# Reading a nanobody interface on BolA

Target, the cell division protein BolA from Erwiniaceae (possibly one domain of it): MKDSEIKKLLITSLPLEKVYVSSDSSNYFKIIAVGKIFSKLNYVQKQQLIYKQLAKYISNNTIHAISIKTYTPEEWSSNKEIGNF

Starting binder, a 117-residue nanobody: DVQLVESGGGVVQPGGSLRLSCVASGYSIRGSIGGWYRQAPGKEREKVAHIASPDVIDYADSAKGRFTISRDESKNTVYLQMNSLRPEDTAAYYCRALDLRSLPDYWGQGTLVTVSS

Here is the predicted structure of the unmutated complex.
């Protein structure tokens, strides 16, 4: 599954301001999701919200593994992580 | 027992307006992401708008400036105000709810909007 397909799926399914997706080997993906919605959720809820959108592809082995980081827009603007992929 | 019931669809001339309603029962909209999606014949279902709170709202590019999503928690209802309607807006419109606590994904049965000249 391509990085761009995961990004499109997440942006169309959830009220997110930004999504960044990268992979370093076949089917292992790192996801950064930025959204105001995350200010309303605890850690487990943030993880499950993203996992739910991708669950079909994980269960059918189209996605091997994912790593999720979530930020509010305020956290994102303060945390310059773009250079540290 | 969760239900979403859409209403407000109909036939309207280009440039007209409609307000869609989605009444929820069996759960509180306060704890959910509400949304509107649409599907024209022969096309994929596409996002129109989401609302999670008054300050967490997004719109598809096709809806920006013309459509407004809102909610009334006292009536447990999510709305879509559609202004300046065009023939391209003709579709079945579906209400969606994602309960943030239990994370079930609920859909209504749809309401048809037809914009014809």
């Amino acid at each position: 599954m391509k990085d761009s397909e995961i990004k499109k799926l997440l942006i169309t399914s959830l009220p997110l301001e930004k999504v960044y997706v990268s992979s370093d080997s076949s089917n292992y993906f790192k996801i950064i999701a930025v959204g105001k919605i995350f200010s309303k959720l605890n850690y487990v809820q943030k993880q499950q919200l993203i996992y739910k959108q991708l669950a079909k592809y994980i269960s059918n082995n189209t996605i091997h593994a994912i790593s999720i980081k979530t930020y509010t827009p305020e956290e994102w603007s303060s945390n310059k992580e773009i250079g540290n992929f | 027992d969760v239900q979403l019931v859409e209403s407000g669809g109909g036939v309207v001339q280009p440039g007209g307006s409609l307000r869609l309603s989605c009444v929820a029962s069996g759960y509180s909209i306060r704890g959910s992401i509400g949304g509107w999606y649409r599907q024209a014949p022969g096309k994929e279902r596409e996002k129109v708008a989401h609302i999670a709170s008054p300050d967490v709202i997004d719109y598809a590019d096709s809806a920006k400036g013309r459509f407004t999503i809102s909610r009334d928690e006292s009536k447990n209802t999510v709305y879509l105000q559609m202004n300046s309607l065009r023939p391209e807006d003709t579709a079945a419109y579906y209400c969606r709810a994602l309960d943030l606590r239990s994370l079930p994904d609920y859909w209504g049965q749809g309401t048809l909007v037809t914009v014809s000249s």

The site on the target includes a helix end and the loop after it (I11 to P15), a patch formed by K36, I37 and L41, and a helical face bearing Q48, L49 and K52. The binder's I33, H50, V56 and D58 surround target P15, while its Y37, K47 and R96 hydrogen-bond to the backbone of target T12, I11 and S13, respectively. Leucines in CDR3, the third binding loop, reach target L41 and the helical face.

All complexes here are computed models, and the binding outcomes are predictions drawn from them, not measurements. Numbering runs sequentially along each chain and follows no antibody scheme. Each round mutates the baseline, meaning the best binder so far.

## Around the target's P15 loop and helical face

### Round 1

Problem: In CDR2, V56 rests against target P15, K36 and I37. In CDR3, L103 lies on target Q48, L49 and K52, with a backbone hydrogen bond to that lysine. What is the predicted outcome of V56Q+L103Q?

Solution: A large reduction in predicted binding, so the baseline stays. The variant cannot be placed reliably on the target. Polar amides probably suit these largely nonpolar contacts poorly, though either mutation could be responsible.

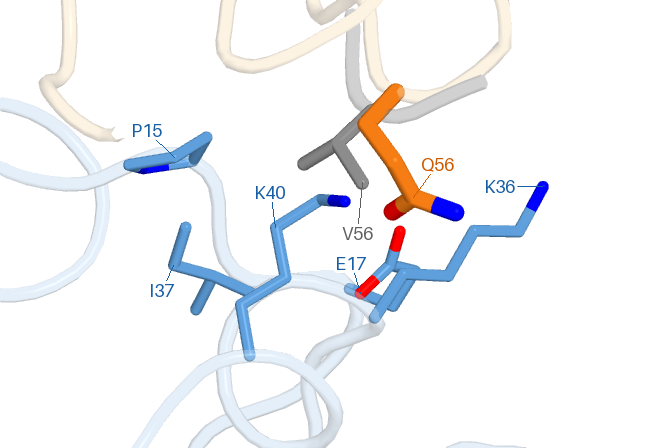
V56Q is overlaid on the baseline pose near target P15, K36 and I37, with the old side chain gray, the new one orange and target residues blue. Only one of the repeated predictions is pictured each time, with dashes for its possible hydrogen bonds; the text goes by what most predictions agree on, which may be fewer bonds.

### Round 2

Problem: D105 in CDR3 only grazes target K52. Is the D105E variant predicted to bind worse than the baseline?

Solution: No, it is predicted to bind better, and D105E is carried forward. E105 keeps the negative charge on a longer side chain but makes no lasting target contact. Elsewhere, binder K47 now leans on target T12. The contacts offer no direct explanation.

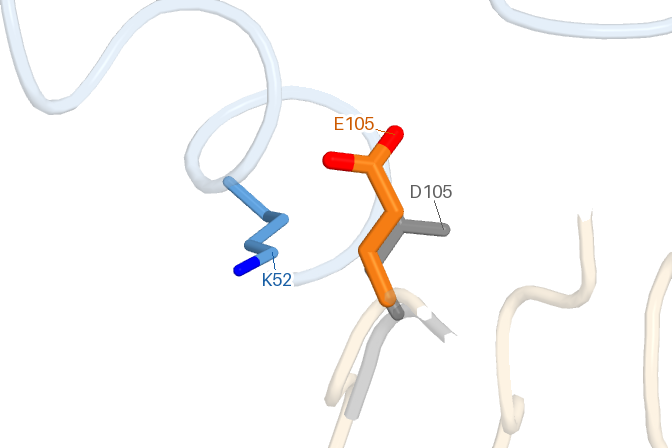
D105E is shown with target K52.

### Round 3

Problem: G34 in CDR1 has no consistent target contact, and A52 in CDR2 just brushes target I37. With G34L+A52Y, is modelled binding tightened or loosened?

Solution: Tightened, by the look of the model, and both mutations join the baseline. Y52 lies against target I37 and K40, while L34 still lacks a partner on the target. The ring plausibly covers surface that alanine cannot reach, but L34 could also help by shaping the binder.

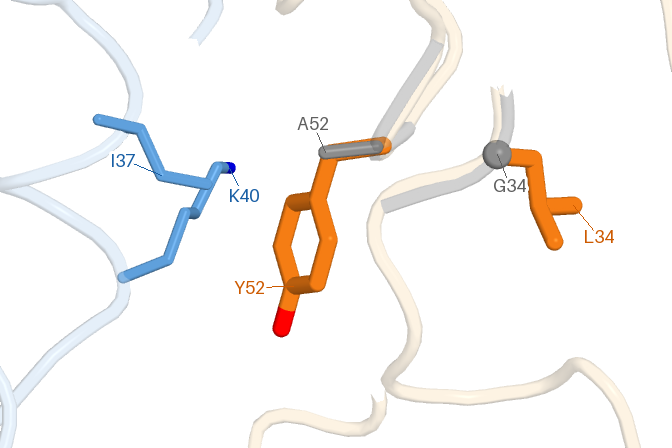
G34L+A52Y is shown with target I37 and K40.

### Round 4

Problem: In this baseline, I33 in CDR1 touches target P15, I37 and L49, and binder V56 touches target P15, K36, I37 and K40. Would I33F+V56A be a step backward?

Solution: Yes, predicted binding worsens greatly, and the pair is dropped. No dependable complex emerges. Phenylalanine may crowd target P15 while alanine leaves a gap beside it, but the effects cannot be separated.

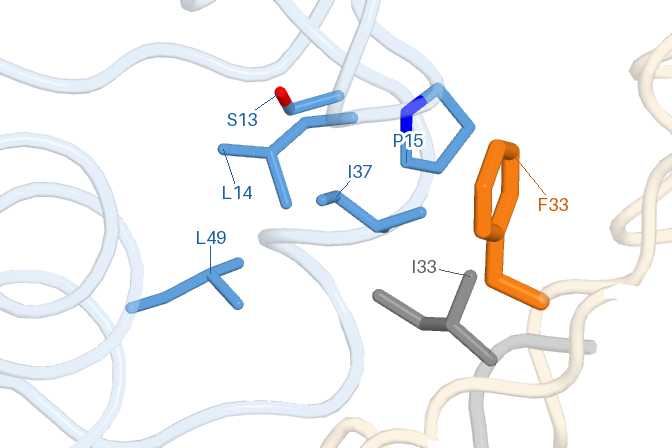
I33F is shown with target P15, I37 and L49.

### Round 5

Problem: In CDR3, L98 skims target L14, L49 and Q53, while L100 sits on target L49. What is the predicted outcome of L98P+L100I?

Solution: A large drop in expected binding, and the baseline stands. The binder's placement becomes uncertain. Proline restricts the backbone and removes an amide hydrogen, so it may distort CDR3, although this round does not isolate it.

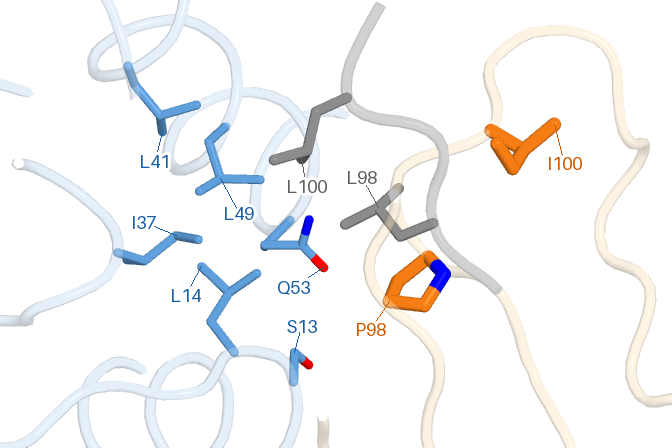
L98P+L100I is overlaid on the baseline pose near target L14, L41, L49 and Q53.

## CDR2 and its neighbours beside target P15

### Round 6

Problem: Binder V56 meets target P15, K36, I37 and K40. Is the V56M variant expected to bind worse than the baseline?

Solution: Yes, far worse in the prediction, so valine stays. M56 keeps target K36 and I37 but loses P15 and K40, and binder D55 loses its salt bridge to target K40. New contacts from binder L98 to target K52, and from binder L100 to target I37 and L41, do not compensate. Hydrophobicity alone seems insufficient: a long, flexible chain may fit less snugly than a compact, branched one.

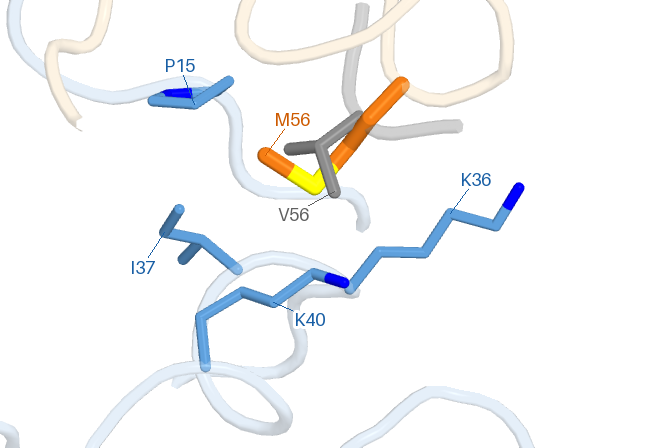
V56M is shown with target P15, K36, I37 and K40.

### Round 7

Problem: D58 in CDR2 lies against target P15. With D58A, is modelled binding tightened or loosened?

Solution: Greatly loosened, going by the model, and aspartate is retained. A58 still touches target P15, so the contacts do not explain the loss. The carboxylate may contribute through charge or by supporting the shape of CDR2.

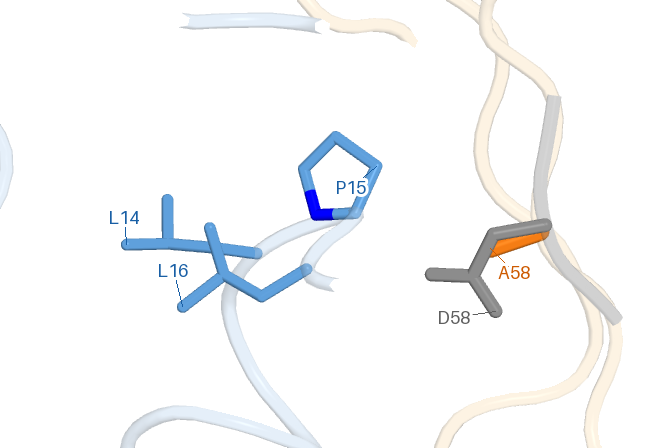
D58A is shown with target L14, P15 and L16.

### Round 8

Problem: Binder Y52 covers target I37 and K40, and binder D58 adjoins target P15. Would Y52K+D58E be a step backward?

Solution: Yes, predicted binding falls sharply, and neither mutation is kept. The model finds no convincing arrangement. Lysine could be repelled by target K40, and glutamate may be too long for its position. Either might account for the result.

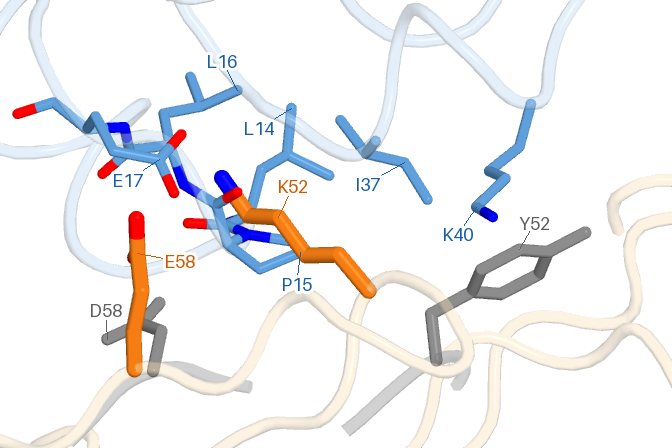
Y52K+D58E is overlaid on the baseline pose near target P15, I37 and K40.

### Round 9

Problem: Binder I33 nestles among target P15, I37 and L49. What is the predicted outcome of I33K?

Solution: A large reduction in computed binding, so isoleucine remains. There is no trustworthy complex to inspect. The old contacts are all nonpolar, and burying a charged amine among them is probably costly.

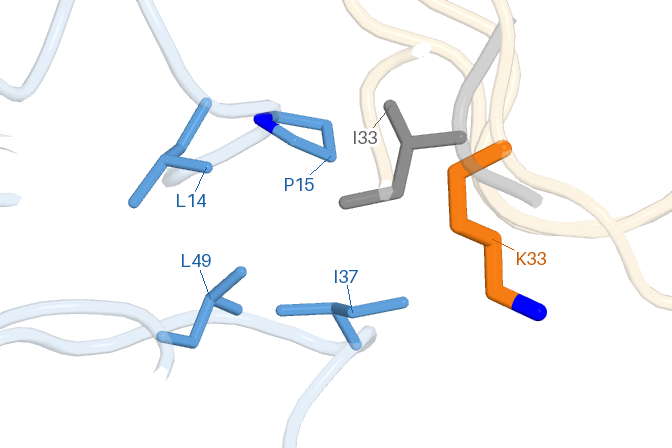
I33K is overlaid on the baseline pose near target P15, I37 and L49.

### Round 10

Problem: Binder V56 contacts target P15, K36, I37 and K40. Binder L103 rests on target Q48, L49 and K52, and its backbone bonds to that lysine. Is V56A+L103I predicted to bind worse than the baseline?

Solution: Yes, it is predicted to be much worse and is set aside. Its position on the target is unresolved. Both variants containing V56A fare badly, which suggests that alanine is too small, but the shifted branch of I103 could also disturb packing.

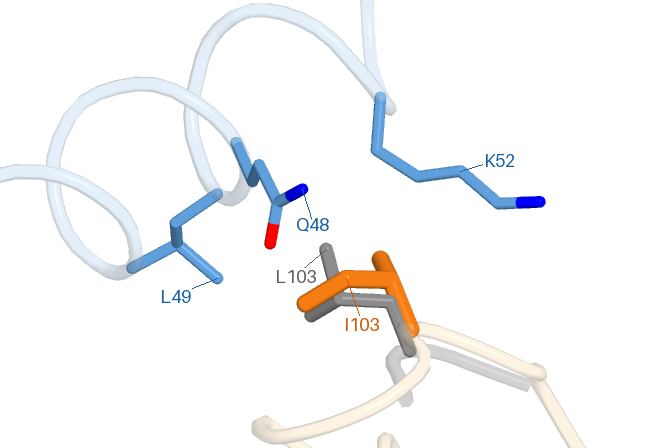
L103I is shown with target Q48, L49 and K52.

### Round 11

Problem: Binder V56 and D58 both touch target P15, and the valine also reaches target K36, I37 and K40. With V56Y+D58M, is modelled binding tightened or loosened?

Solution: Loosened a great deal in the model, leaving the baseline unchanged. No clear binding mode appears. Tyrosine may be too bulky here, and methionine removes an aspartate that D58A already suggests is important.

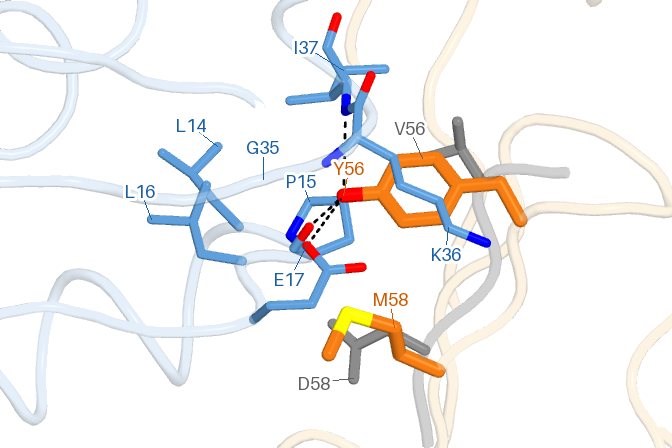
V56Y+D58M is shown with target P15, K36 and I37.

### Round 12

Problem: H50 in CDR2 lies along target S13, L14 and P15, while binder L103 holds target Q48, L49 and K52. Would H50L+L103Q be a step backward?

Solution: Yes, a large one for predicted binding, and both are discarded. The variant has no reliable fit. Leucine lacks histidine's flat, polar ring, and glutamine makes a greasy contact polar. Both could matter, and neither is tested alone.

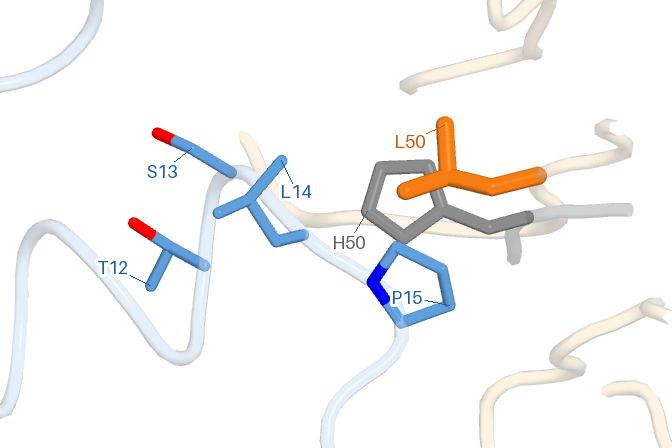
H50L is shown with target T12, S13, L14 and P15.

## The target patch from K36 to L41

### Round 13

Problem: Binder V56 sits against target P15, K36, I37 and K40, and binder L100 against target L49. What is the predicted outcome of V56I+L100I?

Solution: An improvement in predicted binding, and both mutations enter the baseline. I56 keeps target P15, K36 and I37 but leaves K40, while I100 moves from target L49 to I37 and L41. Binder H50 and R101 gain hydrogen bonds to the backbone of target T12 and K40, respectively. Binder D55 trades its salt bridge with target K40 for a backbone hydrogen bond to target K36.

Isoleucine preserves valine's branch next to the backbone and adds a carbon, which may explain why it fits where methionine does not. Neither mutation can take sole credit. The acceptance of L100I here does point toward L98P as the trouble in round 5.

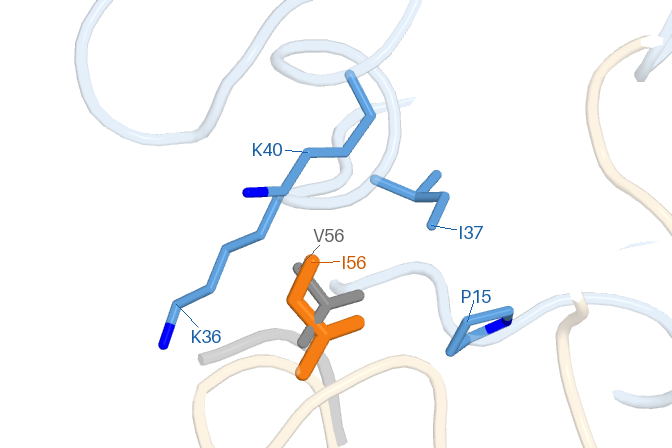
V56I is shown with target P15, K36, I37 and K40.

### Round 14

Problem: Binder Y52 presses on target I37 and K40. Is the Y52W variant expected to bind worse than the baseline?

Solution: Yes, far worse by prediction, so tyrosine stays. W52 touches the same residues, and binder I100 gains target L49. However, binder I56 loses target P15 and I37, and binder D55 loses its backbone bond to target K36. The larger ring seems to displace its CDR2 neighbours.

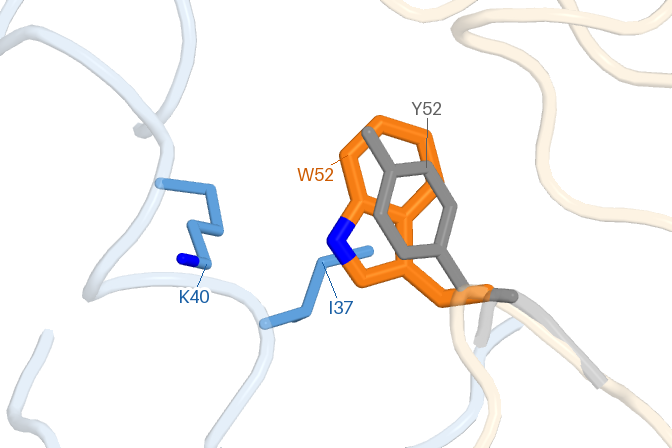
Y52W is shown with target I37 and K40.

### Round 15

Problem: Binder Y52 meets target I37 and K40, and binder L103 meets target Q48, L49 and K52. With Y52F+L103S, is modelled binding tightened or loosened?

Solution: Loosened, as modelled, and the baseline holds. F52 preserves the ring's contacts, but S103 only brushes target K52, and binder R101 loses its bond to the backbone of target K40. Lost packing on the helical face is a likely cause, though removing tyrosine's hydroxyl may contribute.

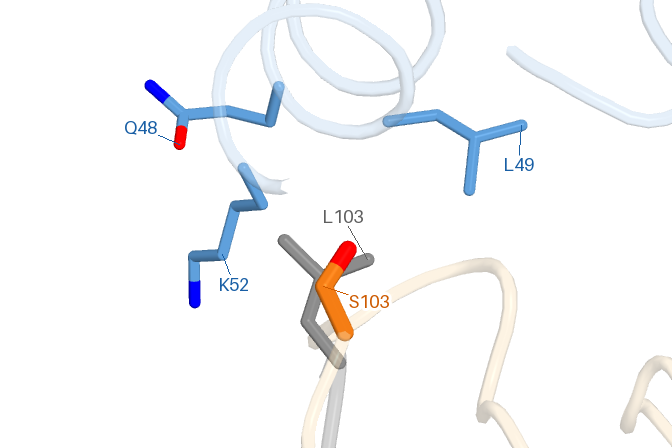
L103S is shown with target Q48, L49 and K52.

### Round 16

Problem: Binder I33 and I56 both contact target P15 and I37, with the latter also reaching target K36. Would I33T+I56T be a step backward?

Solution: Yes, expected binding worsens severely, and both isoleucines remain. The model settles on no credible complex. Threonine keeps the branch but is smaller and more polar, so branching alone appears insufficient at one or both positions.

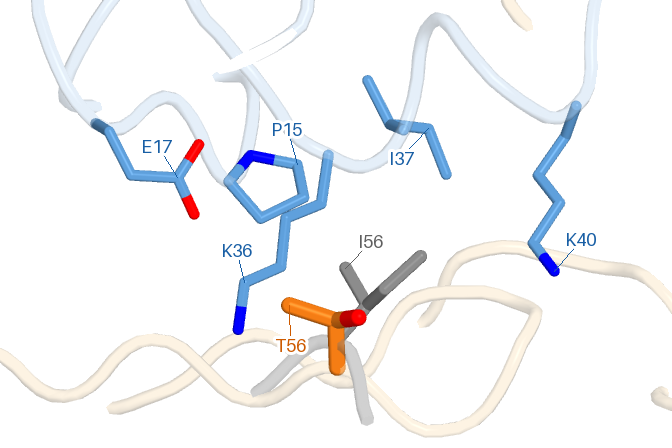
I56T is overlaid on the baseline pose near target P15, K36 and I37.

### Round 17

Problem: R30 in CDR1 makes no persistent target contact, and binder Y52 lies on target I37 and K40. What is the predicted outcome of R30S+Y52L?

Solution: A reduction in predicted binding, so neither is adopted. S30 also lacks a stable contact, and L52 still meets target I37 and K40, but binder I56 loses target I37. Leucine may support the neighbouring packing less well than tyrosine, although an indirect effect of losing arginine's charge remains possible.

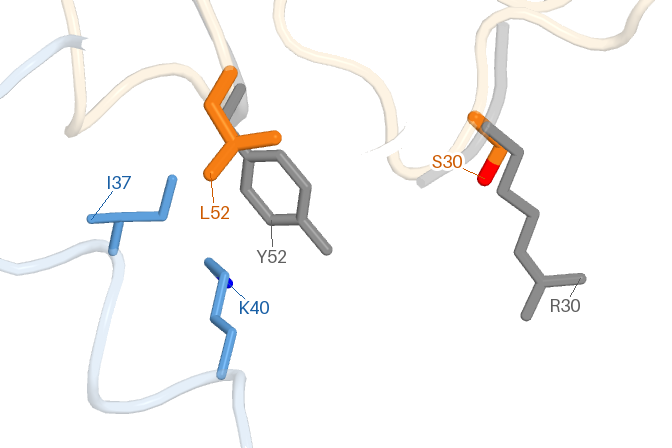
R30S+Y52L is shown with target I37 and K40.

## The whole interface

The best design comes from round 13 and carries G34L+A52Y+V56I+L100I+D105E. It is predicted to bind far better than the starting nanobody, and its interface is modelled with confidence.

Final sequence: DVQLVESGGGVVQPGGSLRLSCVASGYSIRGSILGWYRQAPGKEREKVAHIYSPDIIDYADSAKGRFTISRDESKNTVYLQMNSLRPEDTAAYYCRALDIRSLPEYWGQGTLVTVSS

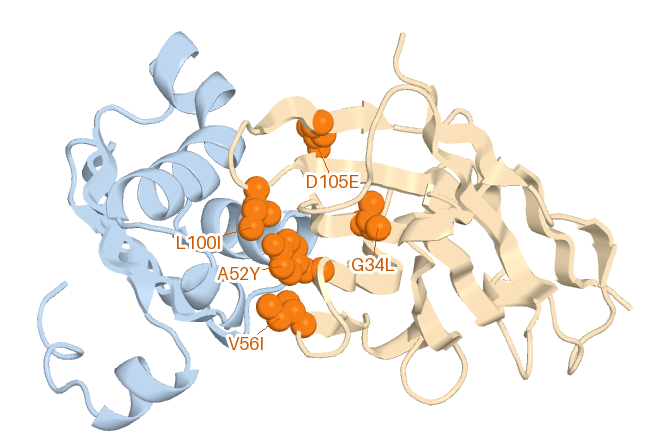
The final complex is shown with the target pale blue, the binder pale orange and the side chains that differ from the start as orange spheres.

The predictions favor closely fitted nonpolar side chains around target P15 and I37: isoleucine at binder positions 33 and 56, with tyrosine at 52 spanning target I37 and K40. In CDR3, they favor I100 against target I37 and L41, and L103 on the helical face. Binder L34 and E105 belong to the favored design too, though neither has a steady target contact.

Around this core, binder Y37, K47, H50, R96 and R101 hydrogen-bond to the target's backbone, although none is tested alone. The models also prefer aspartate at binder position 58, for reasons its contacts leave unclear.

The clearest things to avoid in the binder come from single mutations: lysine at 33, tryptophan at 52, methionine at 56 and alanine at 58. Paired mutations add less certain warnings against proline at 98, small or polar residues at 56 and 103, and aromatic bulk at 33 or 56. Overall, the predictions favor side chains that match this surface in size and shape as well as hydrophobicity.